# Mutating a minibinder against a bacterial DUF3574 domain-containing protein

Target, a DUF3574 domain-containing protein from bacteria: MKEYDVFIPLYYNDGKPVEASKFQDLQSRLLEQFEGLTYFPQPNKGFWKFGDMSYQDEIVIYRVISQDPAGARDFLVKLKAWLREQFKQKEILIIEREIGVL

Starting minibinder: MKKKVVVFQFNGSEIAMTFFLSKSGKVYLFVMLTDKDGELAIFSATFKPTKKEEVEKAKKKVIEFFKEYGLSSPELYKYVDKAFDEILELAK

A model of the two together, with the target as the first chain:
Amino acid sequence: MKEYDVFIPLYYNDGKPVEASKFQDLQSRLLEQFEGLTYFPQPNKGFWKFGDMSYQDEIVIYRVISQDPAGARDFLVKLKAWLREQFKQKEILIIEREIGVL
Amino acid sequence: MKKKVVVFQFNGSEIAMTFFLSKSGKVYLFVMLTDKDGELAIFSATFKPTKKEEVEKAKKKVIEFFKEYGLSSPELYKYVDKAFDEILELAK
């Protein structure tokens, strides 16, 4: 079983807020593909760096869990491309973790 | 999956309330607030629409979220009540 965290900026690179409809589309896509969705609100303001990606402002996290990692990976690769285009980002961070269910 | 979206303006802020009714019967609620200065905040909650206590708790949390951003009024609460009534009807 795999857990995925999708890191989403609240603002475009020019500082303008992303439209509600784009968050709605993201939420809809995640809920259609996965059986549940956990939203983590904005972390404390600060500098964030993950590999080649740097986040200095507000980032939110959408967490999903999948029992079908192959299907989840196929979907999330396509979602990452969609997110880069829609949120106008060079890169979008998605983290995959192995988890166990007790 | 069924969806209900309510968008309205209040005191120069844009508020979008999005309810997703999952196949399991759980509602995922997202409330997005964009204030007059362009500051953005998102609230989320989940509740079972068949459980009155969970519905009322979710409403209370939405109202508390708005208060944290300086939004409090009987008219605003009417929008919230209407939005919740619509998703409850959809879930029947």

All structures and binding outcomes here were computed, and confirming them would take experiments.

## 1. I42->P

Next to the starting design, the I42->P mutant was predicted to bind better. On binder strand 4, isoleucine had rested against target F23 and Y39, whereas proline met L10, P41, P43 and V60. Its compact ring may have suited this nonpolar patch, although the binder lost contacts with target P17, A20 and Y62. This mutant became the parent.

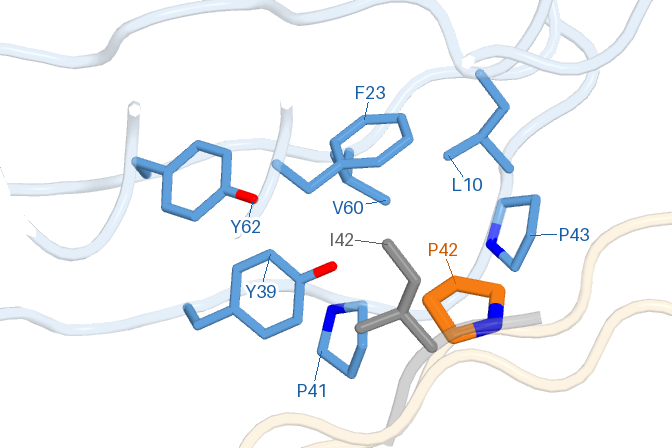
I42->P near target L10, F23, Y39, P41 and V60, with the old side chain gray, the new one orange and target residues blue. The close-ups each come from a single predicted structure, whose polar contacts are dashed; some don't hold up in repeat predictions, and the text doesn't count them.

## 2. Y28->W/L40->D

Applied to the parent, Y28->W/L40->D was predicted to be highly detrimental to binding. No reliable bound structure emerged. Binder Y28, on strand 3, had touched target L31 and L37, while L40, on strand 4, had lain against target L10, Y11 and P17. A charge in that hydrophobic patch was plausibly costly, but the mutations were not separated.

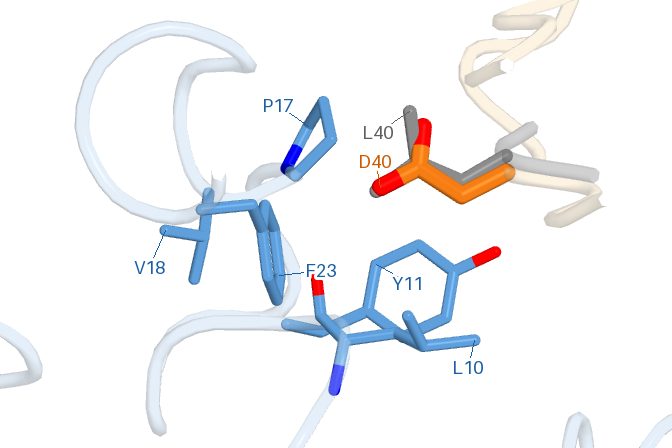
L40->D beside target L10, Y11 and P17.

## 3. F30->W/G38->A

According to the prediction, F30->W/G38->A bound far worse than the parent. The complex could not be modelled with confidence. Binder F30, on strand 3, had sat against target Q27, L37 and Y39, and G38, on strand 4, had only grazed target Y11 and P17. Both mutations added bulk, and either might have disturbed the fit.

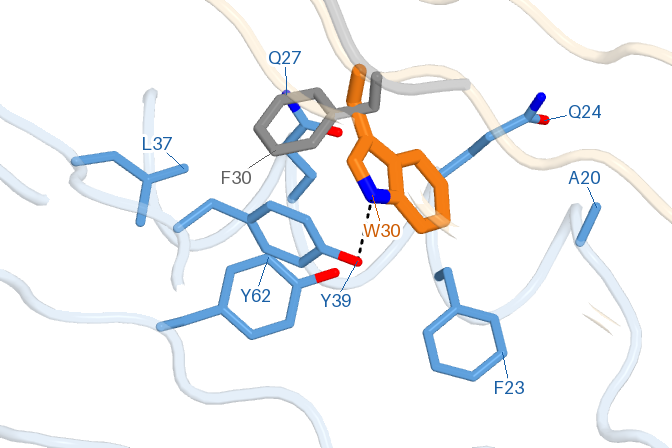
F30->W among target Q27, L37 and Y39.

## 4. F20->L/G38->N

The F20->L/G38->N mutant and the parent were predicted to bind about equally well. On binder strand 2, leucine kept phenylalanine's contacts with target Q27 and L31 but lost S28, while binder N38 settled against target P17. Both changes may have been tolerated, or they may have offset each other. The parent was retained.

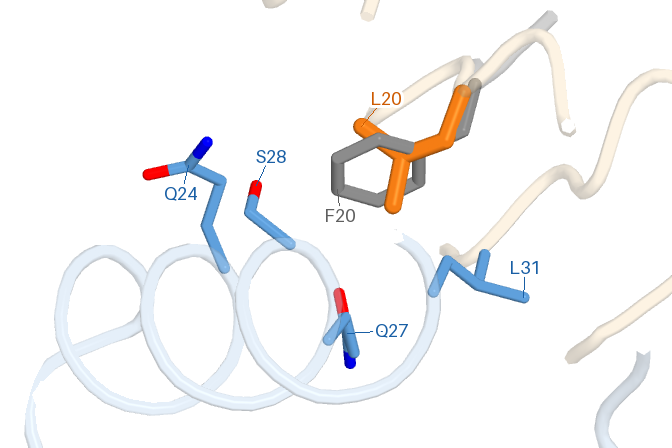
F20->L facing target Q27, S28 and L31.

## 5. Y28->F/S44->K

Introducing Y28->F/S44->K was predicted to harm binding greatly. Binder F28 still touched target L31 and L37 but, lacking a hydroxyl, lost the hydrogen bond to the L37 backbone. Lysine on binder strand 4 met target Y39 as serine had, and binder M1 lost target S28. The missing bond was a plausible cause, though the new charge could also have contributed.

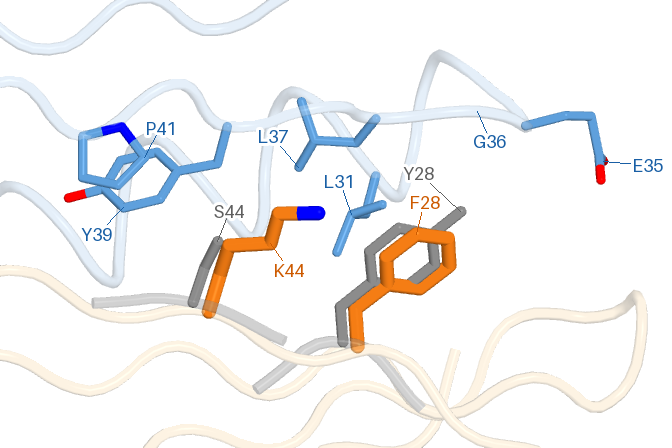
Y28->F/S44->K near target L31, L37 and Y39.

## 6. L40->F

By the prediction, L40->F bound far worse than the parent. Phenylalanine kept the contacts with target L10, Y11 and P17, including the backbone hydrogen bond to Y11, and also reached F23. However, binder P42 lost target P43. The larger ring may have shifted strand 4, though the contacts hardly explained so large a decline.

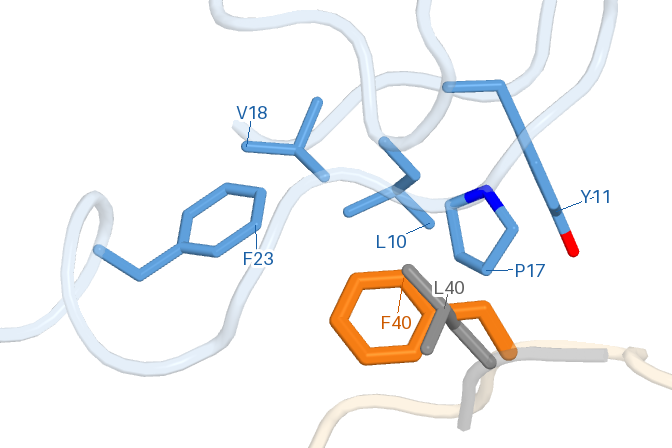
L40->F against target L10, Y11, P17 and F23.

## 7. P42->F

Compared with the parent, P42->F was expected to bind worse. Phenylalanine kept target L10 but traded P41, P43 and V60 for F23 and Y39, the original isoleucine's partners. Binder M32 regained target A20, and binder M1 lost target S28. Both larger residues had fared worse than proline, suggesting that its shape or backbone constraint suited this site.

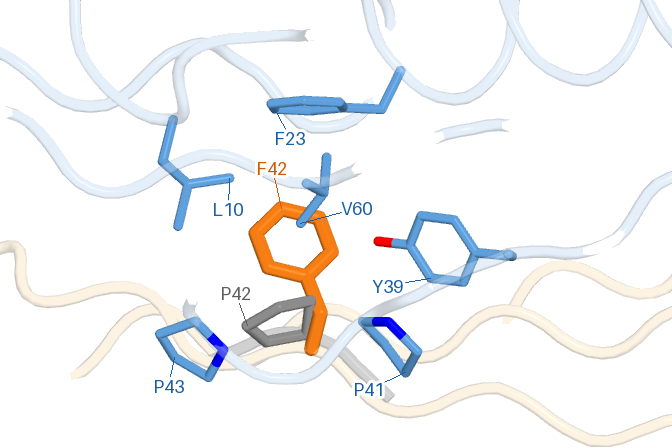
P42->F near target L10, F23, Y39, P41 and V60.

## 8. A16->E/Y28->W

The A16->E/Y28->W pair was predicted to be detrimental to binding. On binder strand 2, alanine had only brushed target A20 and Q24, whereas glutamate hydrogen-bonded to Q24. Binder W28 kept target L31, L37 and the bond to the L37 backbone, and added G36. These gains left the decline unexplained. Since this tryptophan mutant could be modelled in complex, suspicion for mutant 2 shifted toward L40->D.

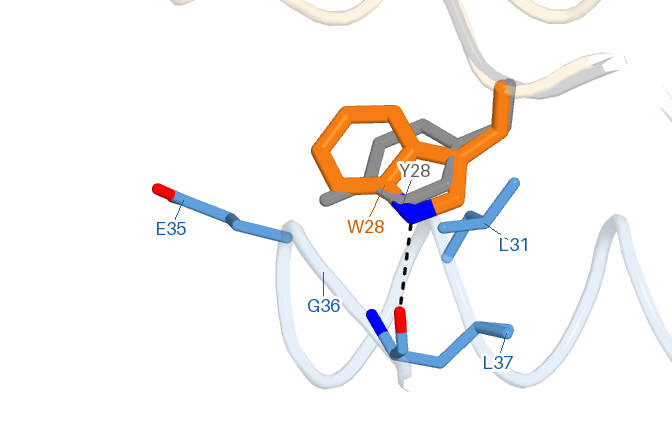
Y28->W beside target L31, G36 and L37.

## 9. Y28->F/A58->L

The prediction had Y28->F/A58->L binding worse than the parent. Binder F28 touched target L31 and G36 but lost L37 and its backbone hydrogen bond, and binder M1 again lost target S28. Position 58, in binder helix 1, made no lasting target contact as either residue. Both Y28->F mutants had now declined, which pointed to a role for the hydroxyl without isolating it.

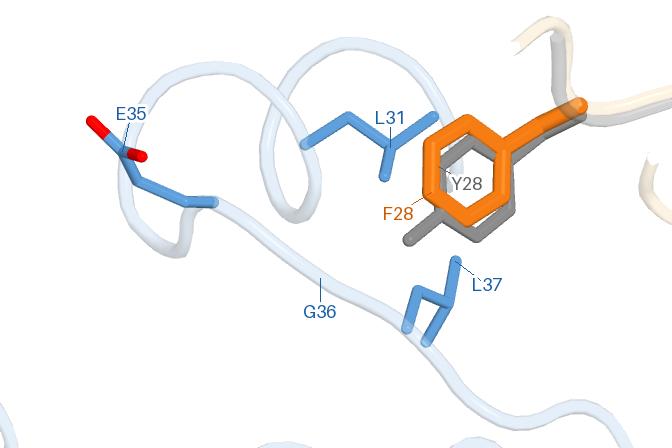
Y28->F near target L31, G36 and L37.

## 10. V5->Q

Relative to the parent, V5->Q was computed to bind worse. Valine, on binder strand 1, had scarcely reached target Q24, while glutamine lay against it and formed a hydrogen bond. The contacts did not explain the loss. An exposed hydrogen bond can add little, because it replaces bonds to water.

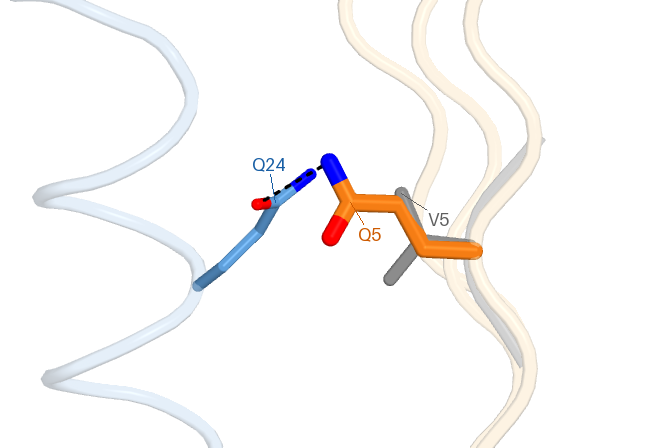
V5->Q next to target Q24.

## 11. S44->Y

Applied to the parent, S44->Y was predicted to be roughly neutral for binding. Tyrosine kept serine's contact with target Y39, added P41 and hydrogen-bonded to the L37 backbone. The site evidently had room for a ring, but the additions brought no clear benefit and the mutation was not kept.

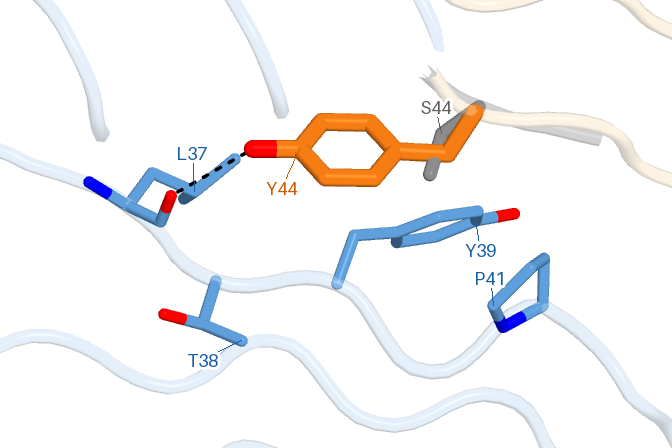
S44->Y beside target L37, Y39 and P41.

## 12. K61->E

According to the prediction, K61->E bound much as the parent did. Neither residue made a persistent target contact from binder helix 1, which probably explained why reversing the charge mattered so little. The parent stayed unchanged.

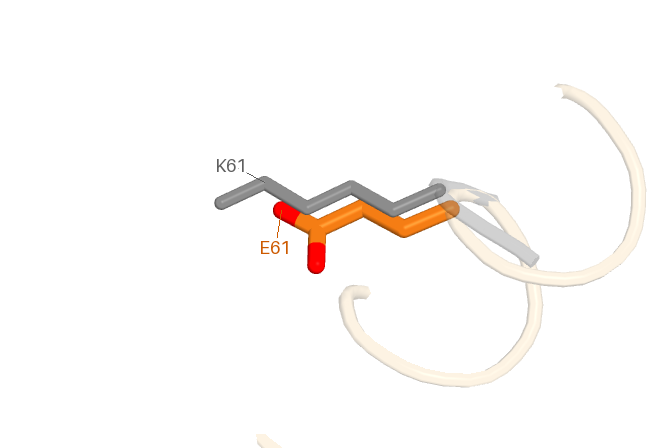
K61->E, with no target residue close enough to be drawn.

## 13. T18->L/G38->I

Next to the parent, T18->L/G38->I was predicted to bind far worse. No trustworthy binding arrangement was found. Binder T18, on strand 2, had touched and hydrogen-bonded to target Q24, and leucine offered a bulkier side chain with no hydroxyl. Branched isoleucine might also have strained the former glycine site near target Y11 and P17. Neither could be singled out.

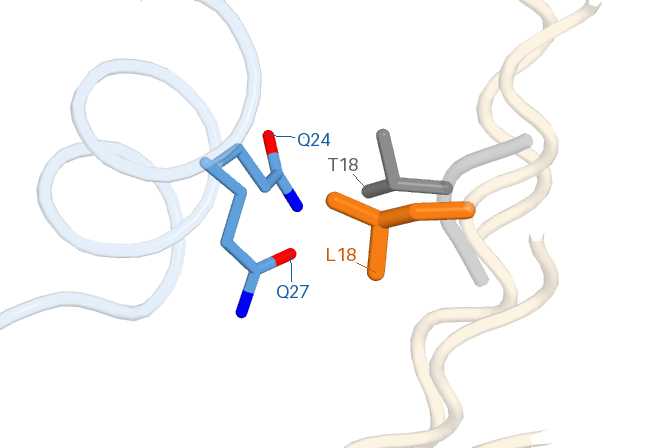
T18->L near target Q24 and Q27.

## 14. M32->F/F43->D

Together, M32->F/F43->D were predicted to be unfavorable for binding. On binder strand 3, phenylalanine kept methionine's contact with target F23 and added L10. Binder position 43 only skimmed target Y39 and P41 before and after. Aspartate forms strands poorly and may have unsettled strand 4, but the contacts gave no clear cause.

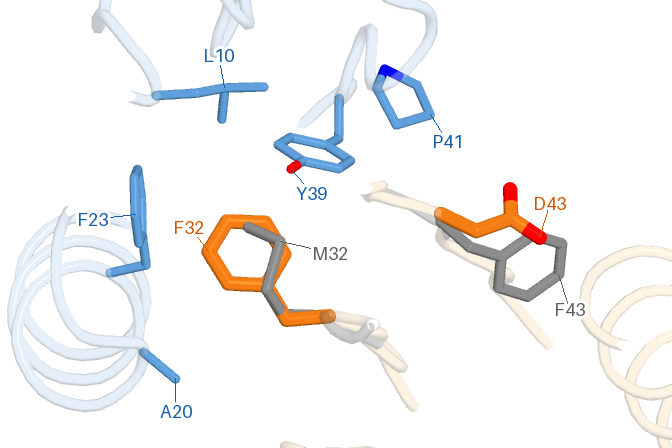
M32->F/F43->D near target L10, F23, Y39 and P41.

## 15. V5->P

In the prediction, V5->P bound worse than the parent. Like valine, proline made only glancing contact with target Q24, so the interface offered no explanation. Proline lacks a backbone NH and may have disrupted the pairing of binder strand 1.

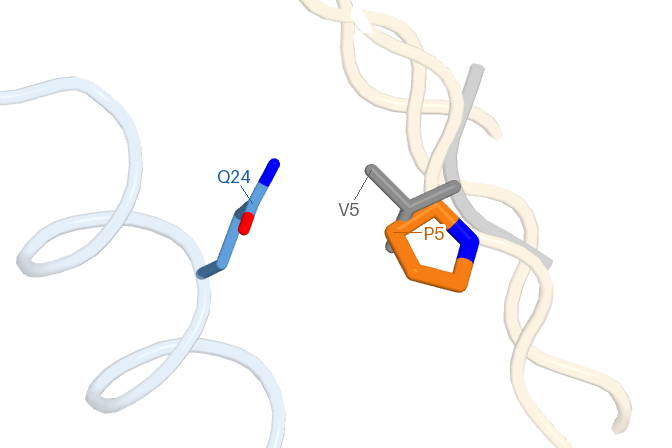
V5->P near target Q24.

## 16. V5->Y/T18->S

Compared with the parent, V5->Y/T18->S was predicted to bind better. Where valine had grazed target Q24, tyrosine lay against S21 and Q24 and hydrogen-bonded to the S21 backbone. Binder S18 still touched target Q24 but lost threonine's hydrogen bond.

Elsewhere, binder K3 gained a hydrogen bond to target S28, binder F20 and M32 reached target Q24 and A20 respectively, and binder P42 lost target P43. The pair may have seated the sheet more closely on the target helix, though neither mutation could be credited alone. Both were kept.

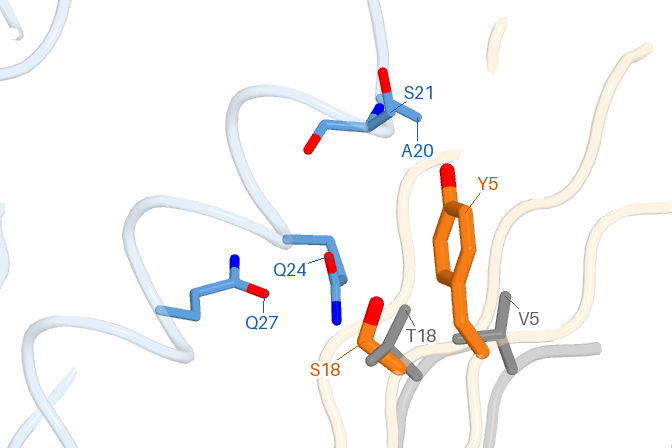
V5->Y/T18->S facing target A20, S21, Q24 and Q27.

## The final design

The best design carried V5->Y/T18->S/I42->P. It was predicted to bind far better than the starting minibinder, and its interface was modelled with confidence.

Final minibinder: MKKKYVVFQFNGSEIAMSFFLSKSGKVYLFVMLTDKDGELAPFSATFKPTKKEEVEKAKKKVIEFFKEYGLSSPELYKYVDKAFDEILELAK

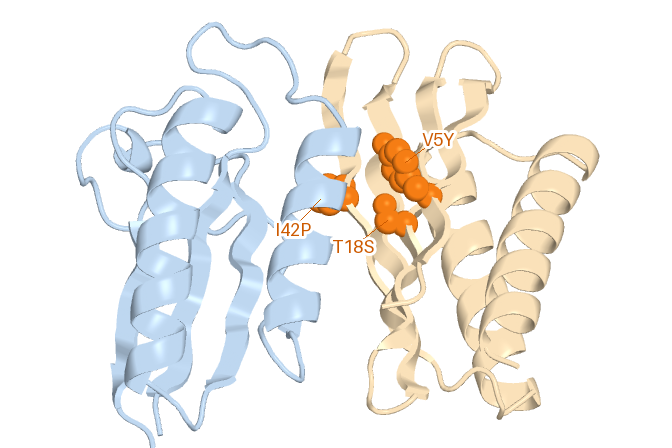
The final complex, with the target pale blue, the binder pale orange and side chains that differ from the start as orange spheres.

## What the predictions favored

The predictions favored a largely hydrophobic sheet laid across the target helix from A20 to E32 and the neighboring loops and strands. Binder F20, F30 and M32 covered target A20, F23, Q24, Q27, L31, L37 and Y39, with binder M1 and K3 near target S28 to E32. Tyrosine at binder position 5, paired with a small serine at 18, suited target S21 and Q24.

Binder position 28 did best as tyrosine, touching target L31 and bonding to the L37 backbone. Position 40 favored a medium aliphatic side chain, leucine, against target L10, Y11 and P17. Position 42 favored proline, which ended against target Y39, P41 and V60. Position 44 accepted serine or tyrosine, and the charge at 61 mattered little.

Single mutations argued against phenylalanine at binder positions 40 and 42, and glutamine or proline at 5. Paired mutations cast less certain doubt on replacing Y28, enlarging F30 or T18, and putting aspartate at 40 or 43. Extra contacts or hydrogen bonds alone did not reliably improve predicted binding.